The binder covered a patch of cytidine deaminase from Thalassotalea made of the face of the N-terminal helix and the edge of a neighboring strand. Small, nonpolar side chains lay near the middle, with lysines and glutamines around them.

Target sequence: MENIDALVSAAKVAYKNAYAPYSQFQVGASLMTKDQQIFNGCNVENASYGLGVCAERNCIANAVVMGNQTFEHLVVYTEQEKLTPPCGACRQVIAEFMPEDGKVTSVNHLNQQKHWSVADLLPDAFLSKDLI

Starting design, an 80-residue minibinder: SLRKYLDEIFKEEVEAIRQELRKITDLEDKLKYLEKQMEYARQQIKKYKNPEVRDMFAQLFAVALMMYQQVKQELKQLYA

Predicted structure:
């Protein structure tokens, strides 16, 4: 099984467990570390919109809890026809943990994929290097 | 629908793996069991032609792989 196939399958597993009763919009995410470990996460909504957590953030948090802070590939799975990139808030979190040449992939239920680098998503990202 | 039926089978298979892992106390024996589950899933992918069935087993493989990685991490911490 190729690395991308394992990532997509992990994101689908997370997607099925998403807690999205308010939007009915489930999202699954997965990521791969440099040493090829895979973590996943799903969106977890709240009746108070500000307390919801997106799949990408939950996926990253899962990996960080397990001692991983550098990721090379992040996959997002949704069941919509349009392949959209992560939202702006998630892009900033992604940029915190992924190198500029890191890969981000959106996948849908039609097995269509779209790819970006982190640099494509946040060309002028505010990063820890800016705080010197 | 077939998709919904396969999702229920998937949930049952994952729960069966969890139940077997709870019976195993030795971490290296857990790794051996999970390697068998990954190989089983890989063989089922080859056996079936229907893409939805193959996708269910690909998801089962991904679950077993993530569990395997967790057990490996636990084993490393035990000897750290």

Every structure and outcome described here came from computed models of the complex, not from measurement.

The binder's third helix supplied most of the starting interface, running from K12 and V13 on the target's helix, past S9 and A10, to the strand from Q36 to N40. Its first helix added salt bridges to the target's K16 and E79. Each variant was made from the best design so far, the incumbent, and compared with it.

The first variant combined D55E and Q59V, both in the third helix, and was strongly disfavored by the calculation. D55 had formed a salt bridge with the target's K12, while Q59 had lain against S9, K12 and V13 and hydrogen-bonded to K16. The variant could not be placed reliably on the target. Glutamate kept the charge with a longer reach, and valine was short and branched, but either could have been responsible. The starting design remained the incumbent.

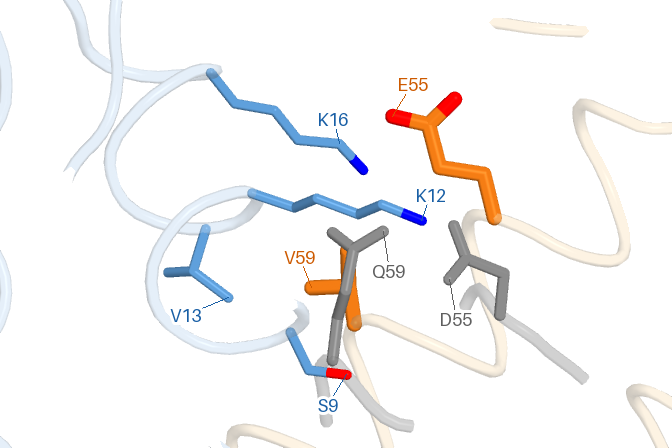
Binder mutations D55E and Q59V near target S9, K12, V13 and K16, with old side chains gray, new ones orange and target residues blue. Throughout, dashed lines are the polar contacts of just the one model drawn; the discussion ignores those that don't recur across predictions.

Q59M with Q73R was predicted to strengthen binding greatly. M59 gave up the hydrogen bond to the target's K16 and the contact with S9, but rested against K12, V13 and K16; methionine can suit both a valine and the hydrocarbon stems of lysines. Farther along the helix, Q73 had touched the target's M66, whereas R73 hydrogen-bonded to Q37 and lay against F39. Elsewhere, the binder's F10 lost contact with the target's K16, and the binder's R3 came close to that like charge. The credit could not be divided between the mutations, and both were carried forward in the new incumbent.

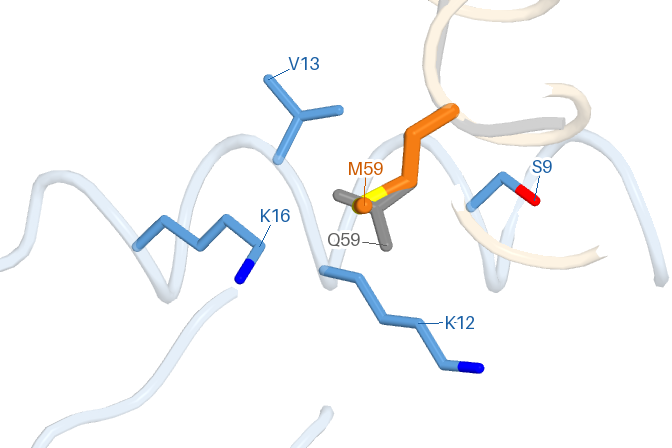
Binder mutation Q59M with target S9, K12, V13 and K16.

M66H in the binder was expected to hurt badly. This methionine had sat between the target's helix and strand, contacting A10, I38 and N40. With histidine, the model found no dependable binding arrangement, perhaps because a rigid, polar ring could not follow that surface as a flexible, nonpolar chain had.

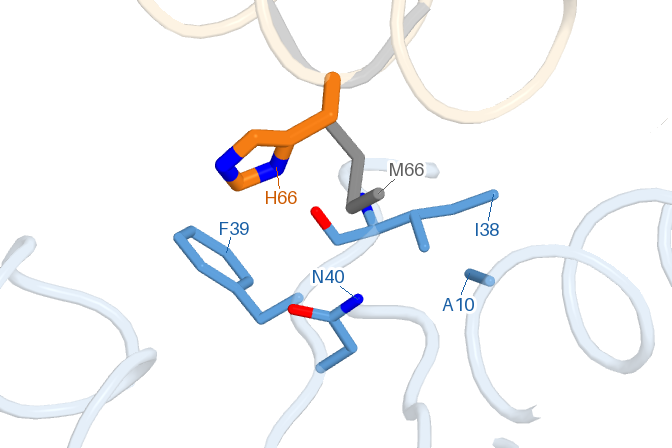
Binder mutation M66H, overlaid on the earlier design's pose, with target A10, I38, F39 and N40.

The binder's R73K underperformed by a wide margin in silico. Lysine kept the positive charge but left the target's Q37 and F39, hydrogen-bonding instead to the backbone of the target's M66. Charge alone was evidently not enough. Arginine's flat guanidinium group, able to donate hydrogen bonds while lying against a neighbor, probably fitted this site better.

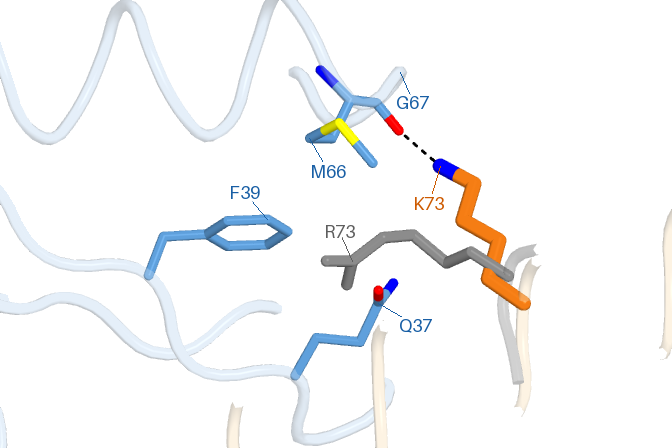
Binder mutation R73K with target Q37, F39, M66 and G67.

Q70D left predicted binding essentially unchanged. The binder's Q70 had only grazed the target's M66, and the shorter aspartate made no lasting contact. The binder's D55 also stopped resting against the target's K12. There seemed to be little to lose in the glutamine's contact, and the incumbent stayed.

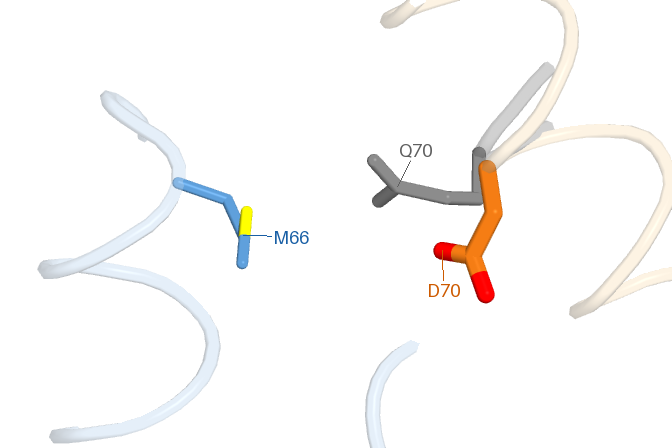
Binder mutation Q70D with target M66.

The pair F61M and V63M was neither favored nor disfavored by the calculation. The binder's M61 met the target's M1 as phenylalanine had, while M63 only brushed V13, which valine had contacted more fully. These nonpolar positions appeared to tolerate other nonpolar side chains, although opposing effects could have canceled. Neither mutation was kept.

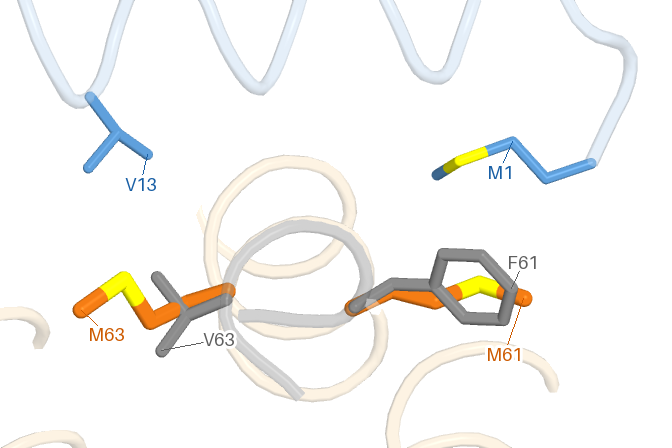
Binder mutations F61M and V63M with target M1 and V13.

With A62K, binding was predicted to weaken sharply. The binder's alanine had nestled against S9 and A10 on the target's helix, and the lysine variant had no trustworthy placement. A long, charged side chain probably could not be accommodated where the helices met so closely, away from the water its charge needed.

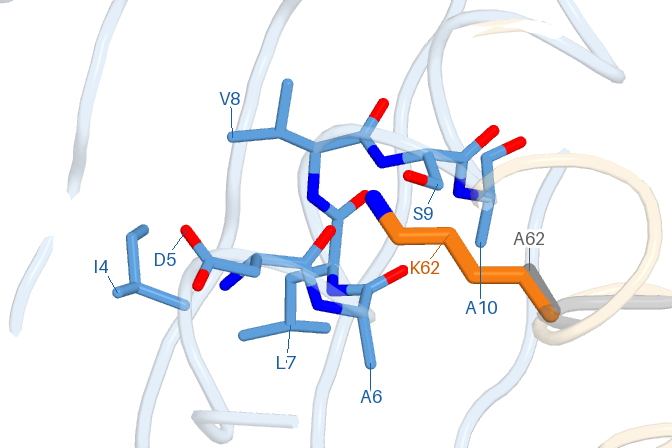
Binder mutation A62K, overlaid on the earlier design's pose, with the target stretch from I4 to A10.

A62G together with L65D also fared far worse in silico, leaving the complex uncertain. Glycine removed the methyl group that had met the target's S9 and A10, and it tends to destabilize helices. Aspartate put a charge where the binder's L65 had lightly touched the target's nonpolar A6 and I38. Either change, or both, could explain the result.

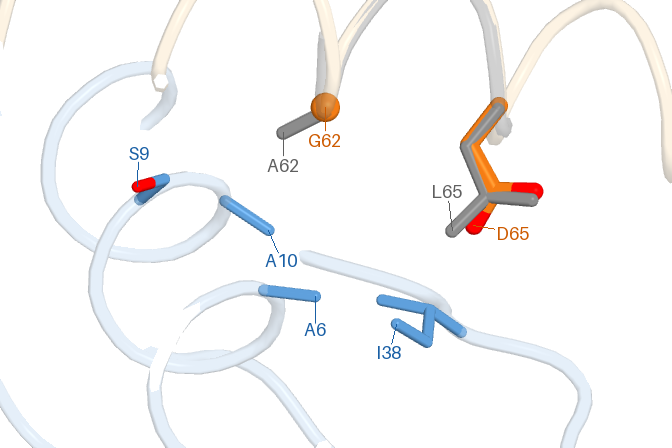
Binder mutations A62G and L65D, overlaid on the earlier design's pose, with target A6, S9, A10 and I38.

R3K, in the binder's first helix, was expected neither to help nor to hurt. Lysine preserved the salt bridge with the target's E79, as well as the proximity to the like-charged K16. In contrast to position 73, this position seemed to accept either positive side chain. The incumbent kept its arginine.

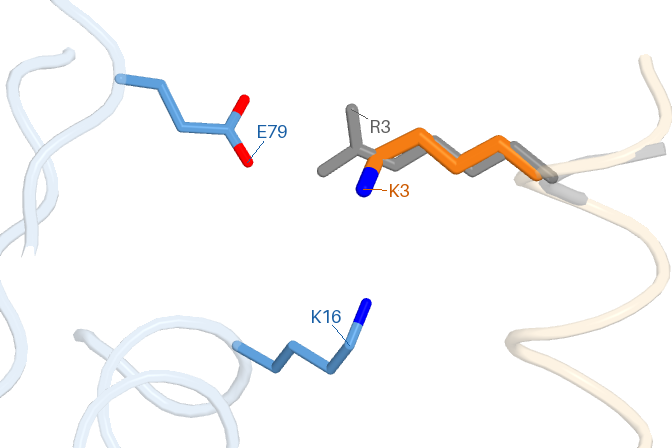
Binder mutation R3K with target K16 and E79.

The calculation heavily disfavored Q69L. The binder's Q69 had hydrogen-bonded to the backbone of the target's Q36 and I38 while resting against Q37. Leucine, though similar in size, could make no such bonds, and no convincing complex emerged. The glutamine's amide had probably anchored the helix by satisfying backbone groups along the strand's edge.

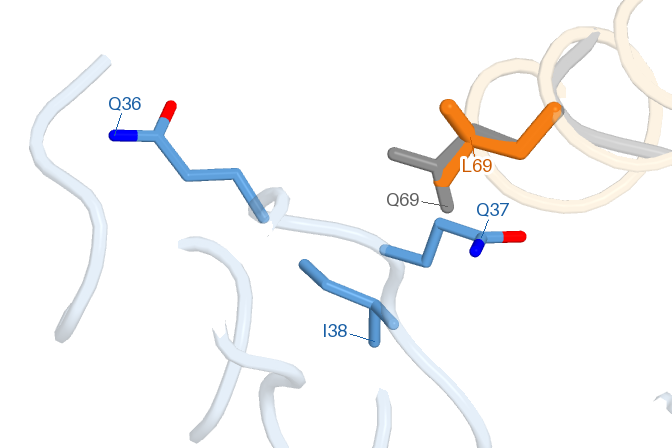
Binder mutation Q69L, overlaid on the earlier design's pose, with target Q36, Q37 and I38.

Q70L was predicted to weaken binding substantially. Leucine made fuller contact with the target's M66 than glutamine had, and the binder's R73 shifted onto that residue and its backbone, losing the hydrogen bond to Q37. The binder's Q69 lost its bond to the backbone of Q36, and the binder's M66 lost contact with I38. A new hydrophobic contact had apparently drawn the helix away from more valuable ones on the strand.

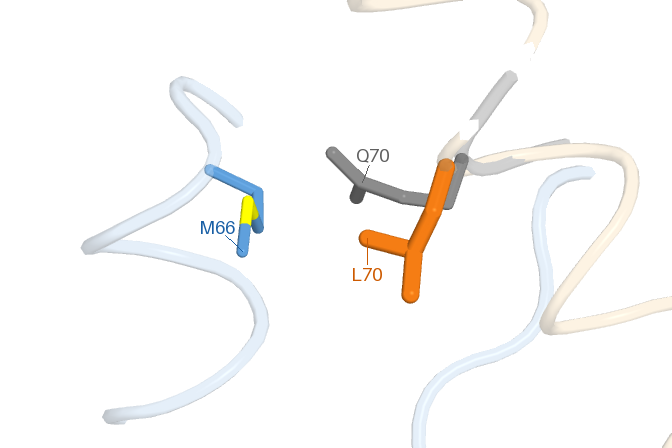
Binder mutation Q70L with target M66.

A variant carrying R42F and R73S was expected to hurt considerably, and its position on the target was unresolved. R42, in the binder's second helix, had only skimmed the target's M1. Serine at 73 was probably too short to replace arginine's contacts with Q37 and F39. The earlier R73K result made this a plausible cause, but the phenylalanine could have contributed.

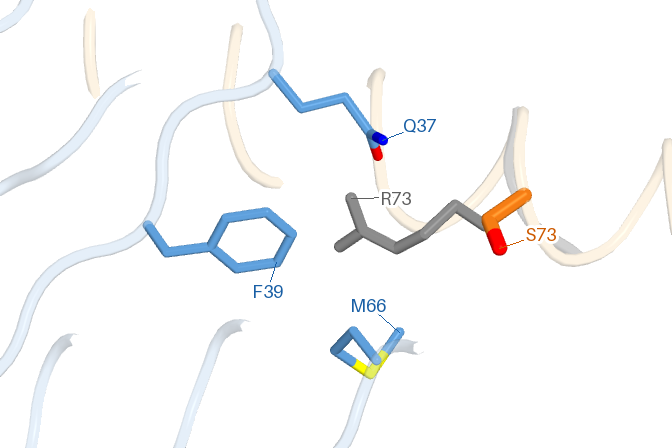
Binder mutation R73S with target Q37, F39 and M66.

Pairing A62K with V63F produced a variant that the calculation strongly disfavored and could not dock with confidence. The original residues had met the target's helix at S9, A10 and V13. Because the lysine had already been enough to cause such a drop, little could be learned about phenylalanine at 63.

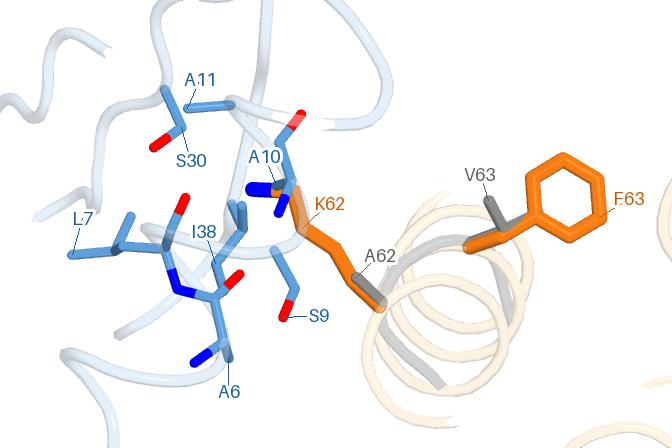
Binder mutations A62K and V63F, overlaid on the earlier design's pose, with target residues including A6, S9, A10 and I38.

The binder's M66F underperformed severely in silico, with no reliable arrangement to replace methionine's fit against the target's A10, I38 and N40. Phenylalanine was nonpolar, so polarity could not be the only problem at this position. Like histidine, it may have been too broad and stiff for the space.

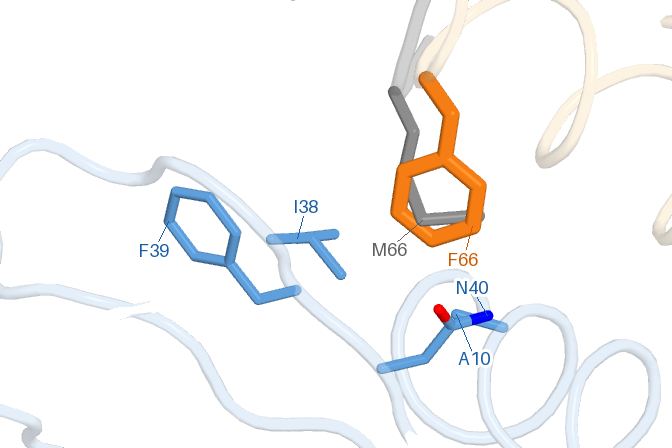
Binder mutation M66F with target A10, I38, F39 and N40.

L65V with R73Y was predicted to weaken binding. The binder's V65 lost leucine's light touch on the target's A6 and I38, and Y73 lay against the target's M66 instead of Q37 and F39. The binder's Q69 also lost its hydrogen bond to the backbone of Q36. The drift from the strand resembled that seen with Q70L, though neither mutation could be singled out.

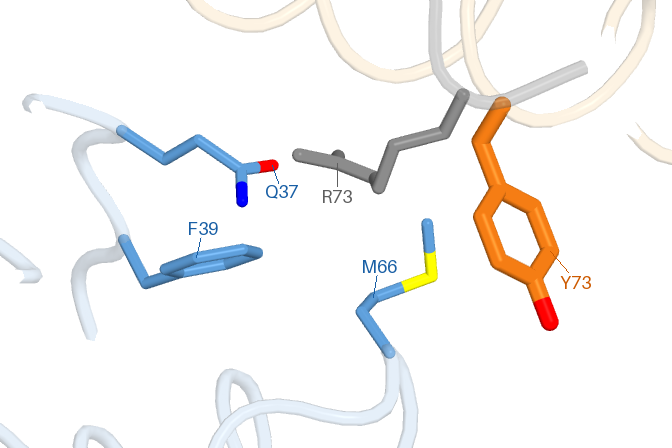
Binder mutation R73Y with target Q37, F39 and M66.

M66A in the binder was expected to hurt a great deal, and again the modeled complex was uncertain. Alanine presumably fell short of the target's A10, I38 and N40, leaving a gap. Taken with the histidine and phenylalanine variants, this suggested that the site needed both the length and the flexibility of methionine.

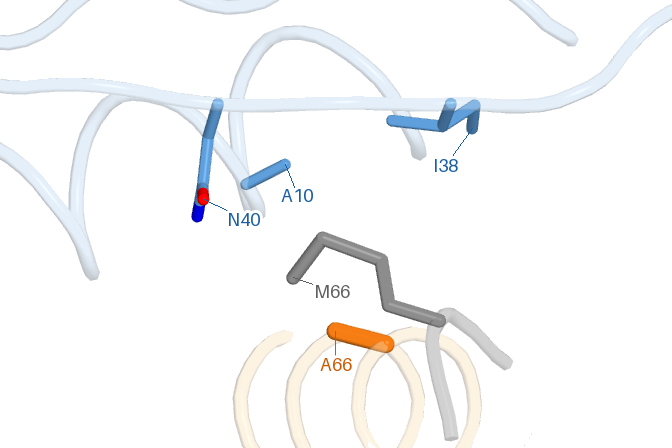
Binder mutation M66A with target A10, I38 and N40.

D7N performed on a par with the incumbent in silico and was not kept. In the binder's first helix, a salt bridge to the target's K16 became a hydrogen bond. The binder's R3 no longer sat near K16, and its D55 no longer rested against K12. A neutral polar partner seemed sufficient, or relief of the repulsion may have offset the lost attraction.

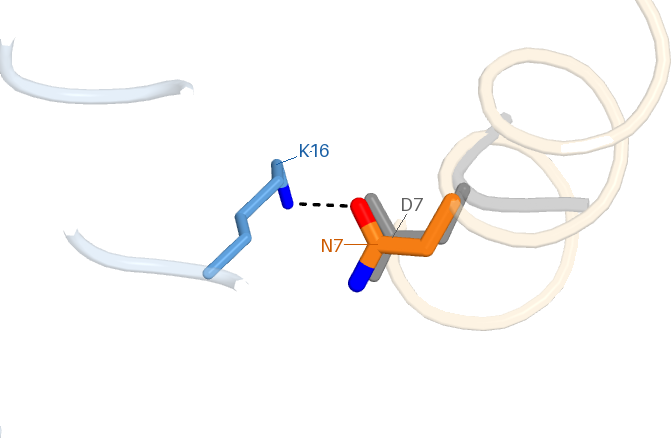
Binder mutation D7N with target K16.

The combination of D7L and L65Y was markedly disfavored by the calculation, which gave it no credible placement. Leucine removed a polar partner for the target's K16, while tyrosine introduced a large ring where the binder had only just reached A6 and I38. Lost pairing and crowding were both possible explanations.

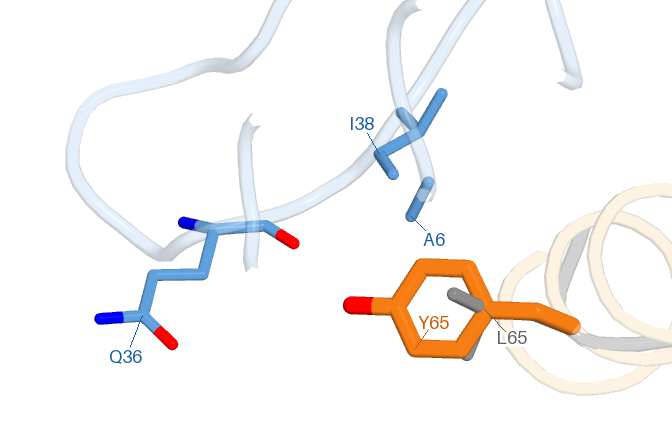
Binder mutation L65Y, overlaid on the earlier design's pose, with target A6, Q36 and I38.

A62V was predicted to strengthen binding. The binder's valine kept alanine's contacts with the target's S9 and A10 and extended them to A6. The site that had disfavored lysine thus had room for a little more bulk, probably provided it was compact and nonpolar. This variant became the incumbent.

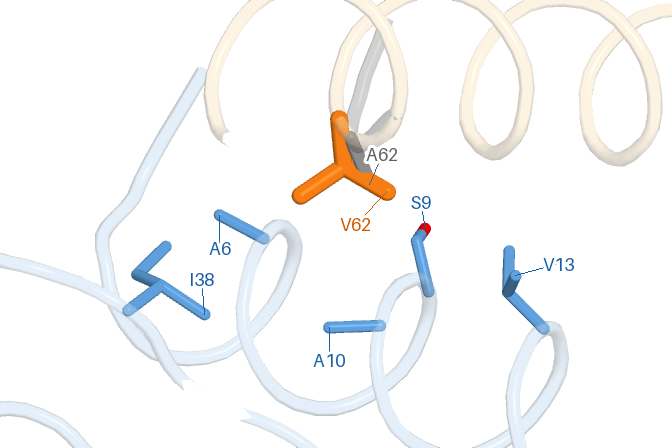
Binder mutation A62V with target A6, S9, A10, V13 and I38.

The best design overall carried Q59M, A62V and Q73R. It far outperformed the starting design in silico, and its interface was modeled with confidence.

Final design: SLRKYLDEIFKEEVEAIRQELRKITDLEDKLKYLEKQMEYARQQIKKYKNPEVRDMFAMLFVVALMMYQQVKRELKQLYA

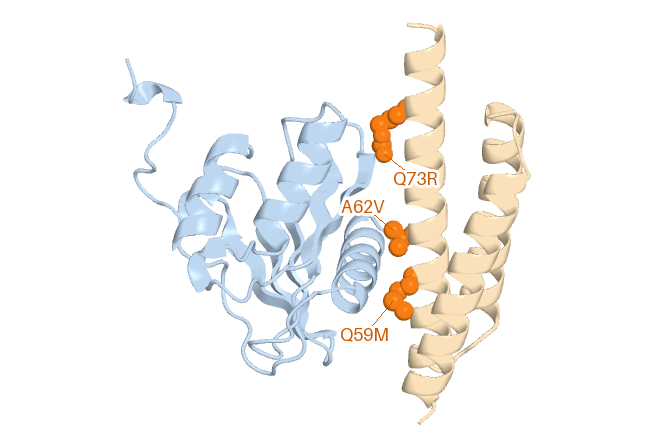
The whole final complex, with the target pale blue, the binder pale orange and the side chains that differ from the start as orange spheres.

For this target, the predictions favored a binder helix with a closely fitted nonpolar center and polar anchors on the strand. The center comprised a compact valine at binder position 62 against the target's A6, S9 and A10, and a flexible methionine at 66 against I38 and N40. Methionine at 59 covered K12, V13 and K16, although its benefit was never separated from that of R73. The anchors were glutamine at 69, bonded to the backbone of Q36 and I38, and arginine at 73, engaging Q37 and F39.

Around the rim, the calculation was more permissive, accepting either positive residue at binder position 3 opposite E79, aspartate or asparagine at 7 opposite K16, and methionines together at 61 and 63. It disfavored lysine at 62, rings or alanine at 66, loss of the amide at 69 and lysine in place of arginine at 73. It also argued against gaining hydrophobic contact with the target's M66 at the expense of the binder's hold on the strand.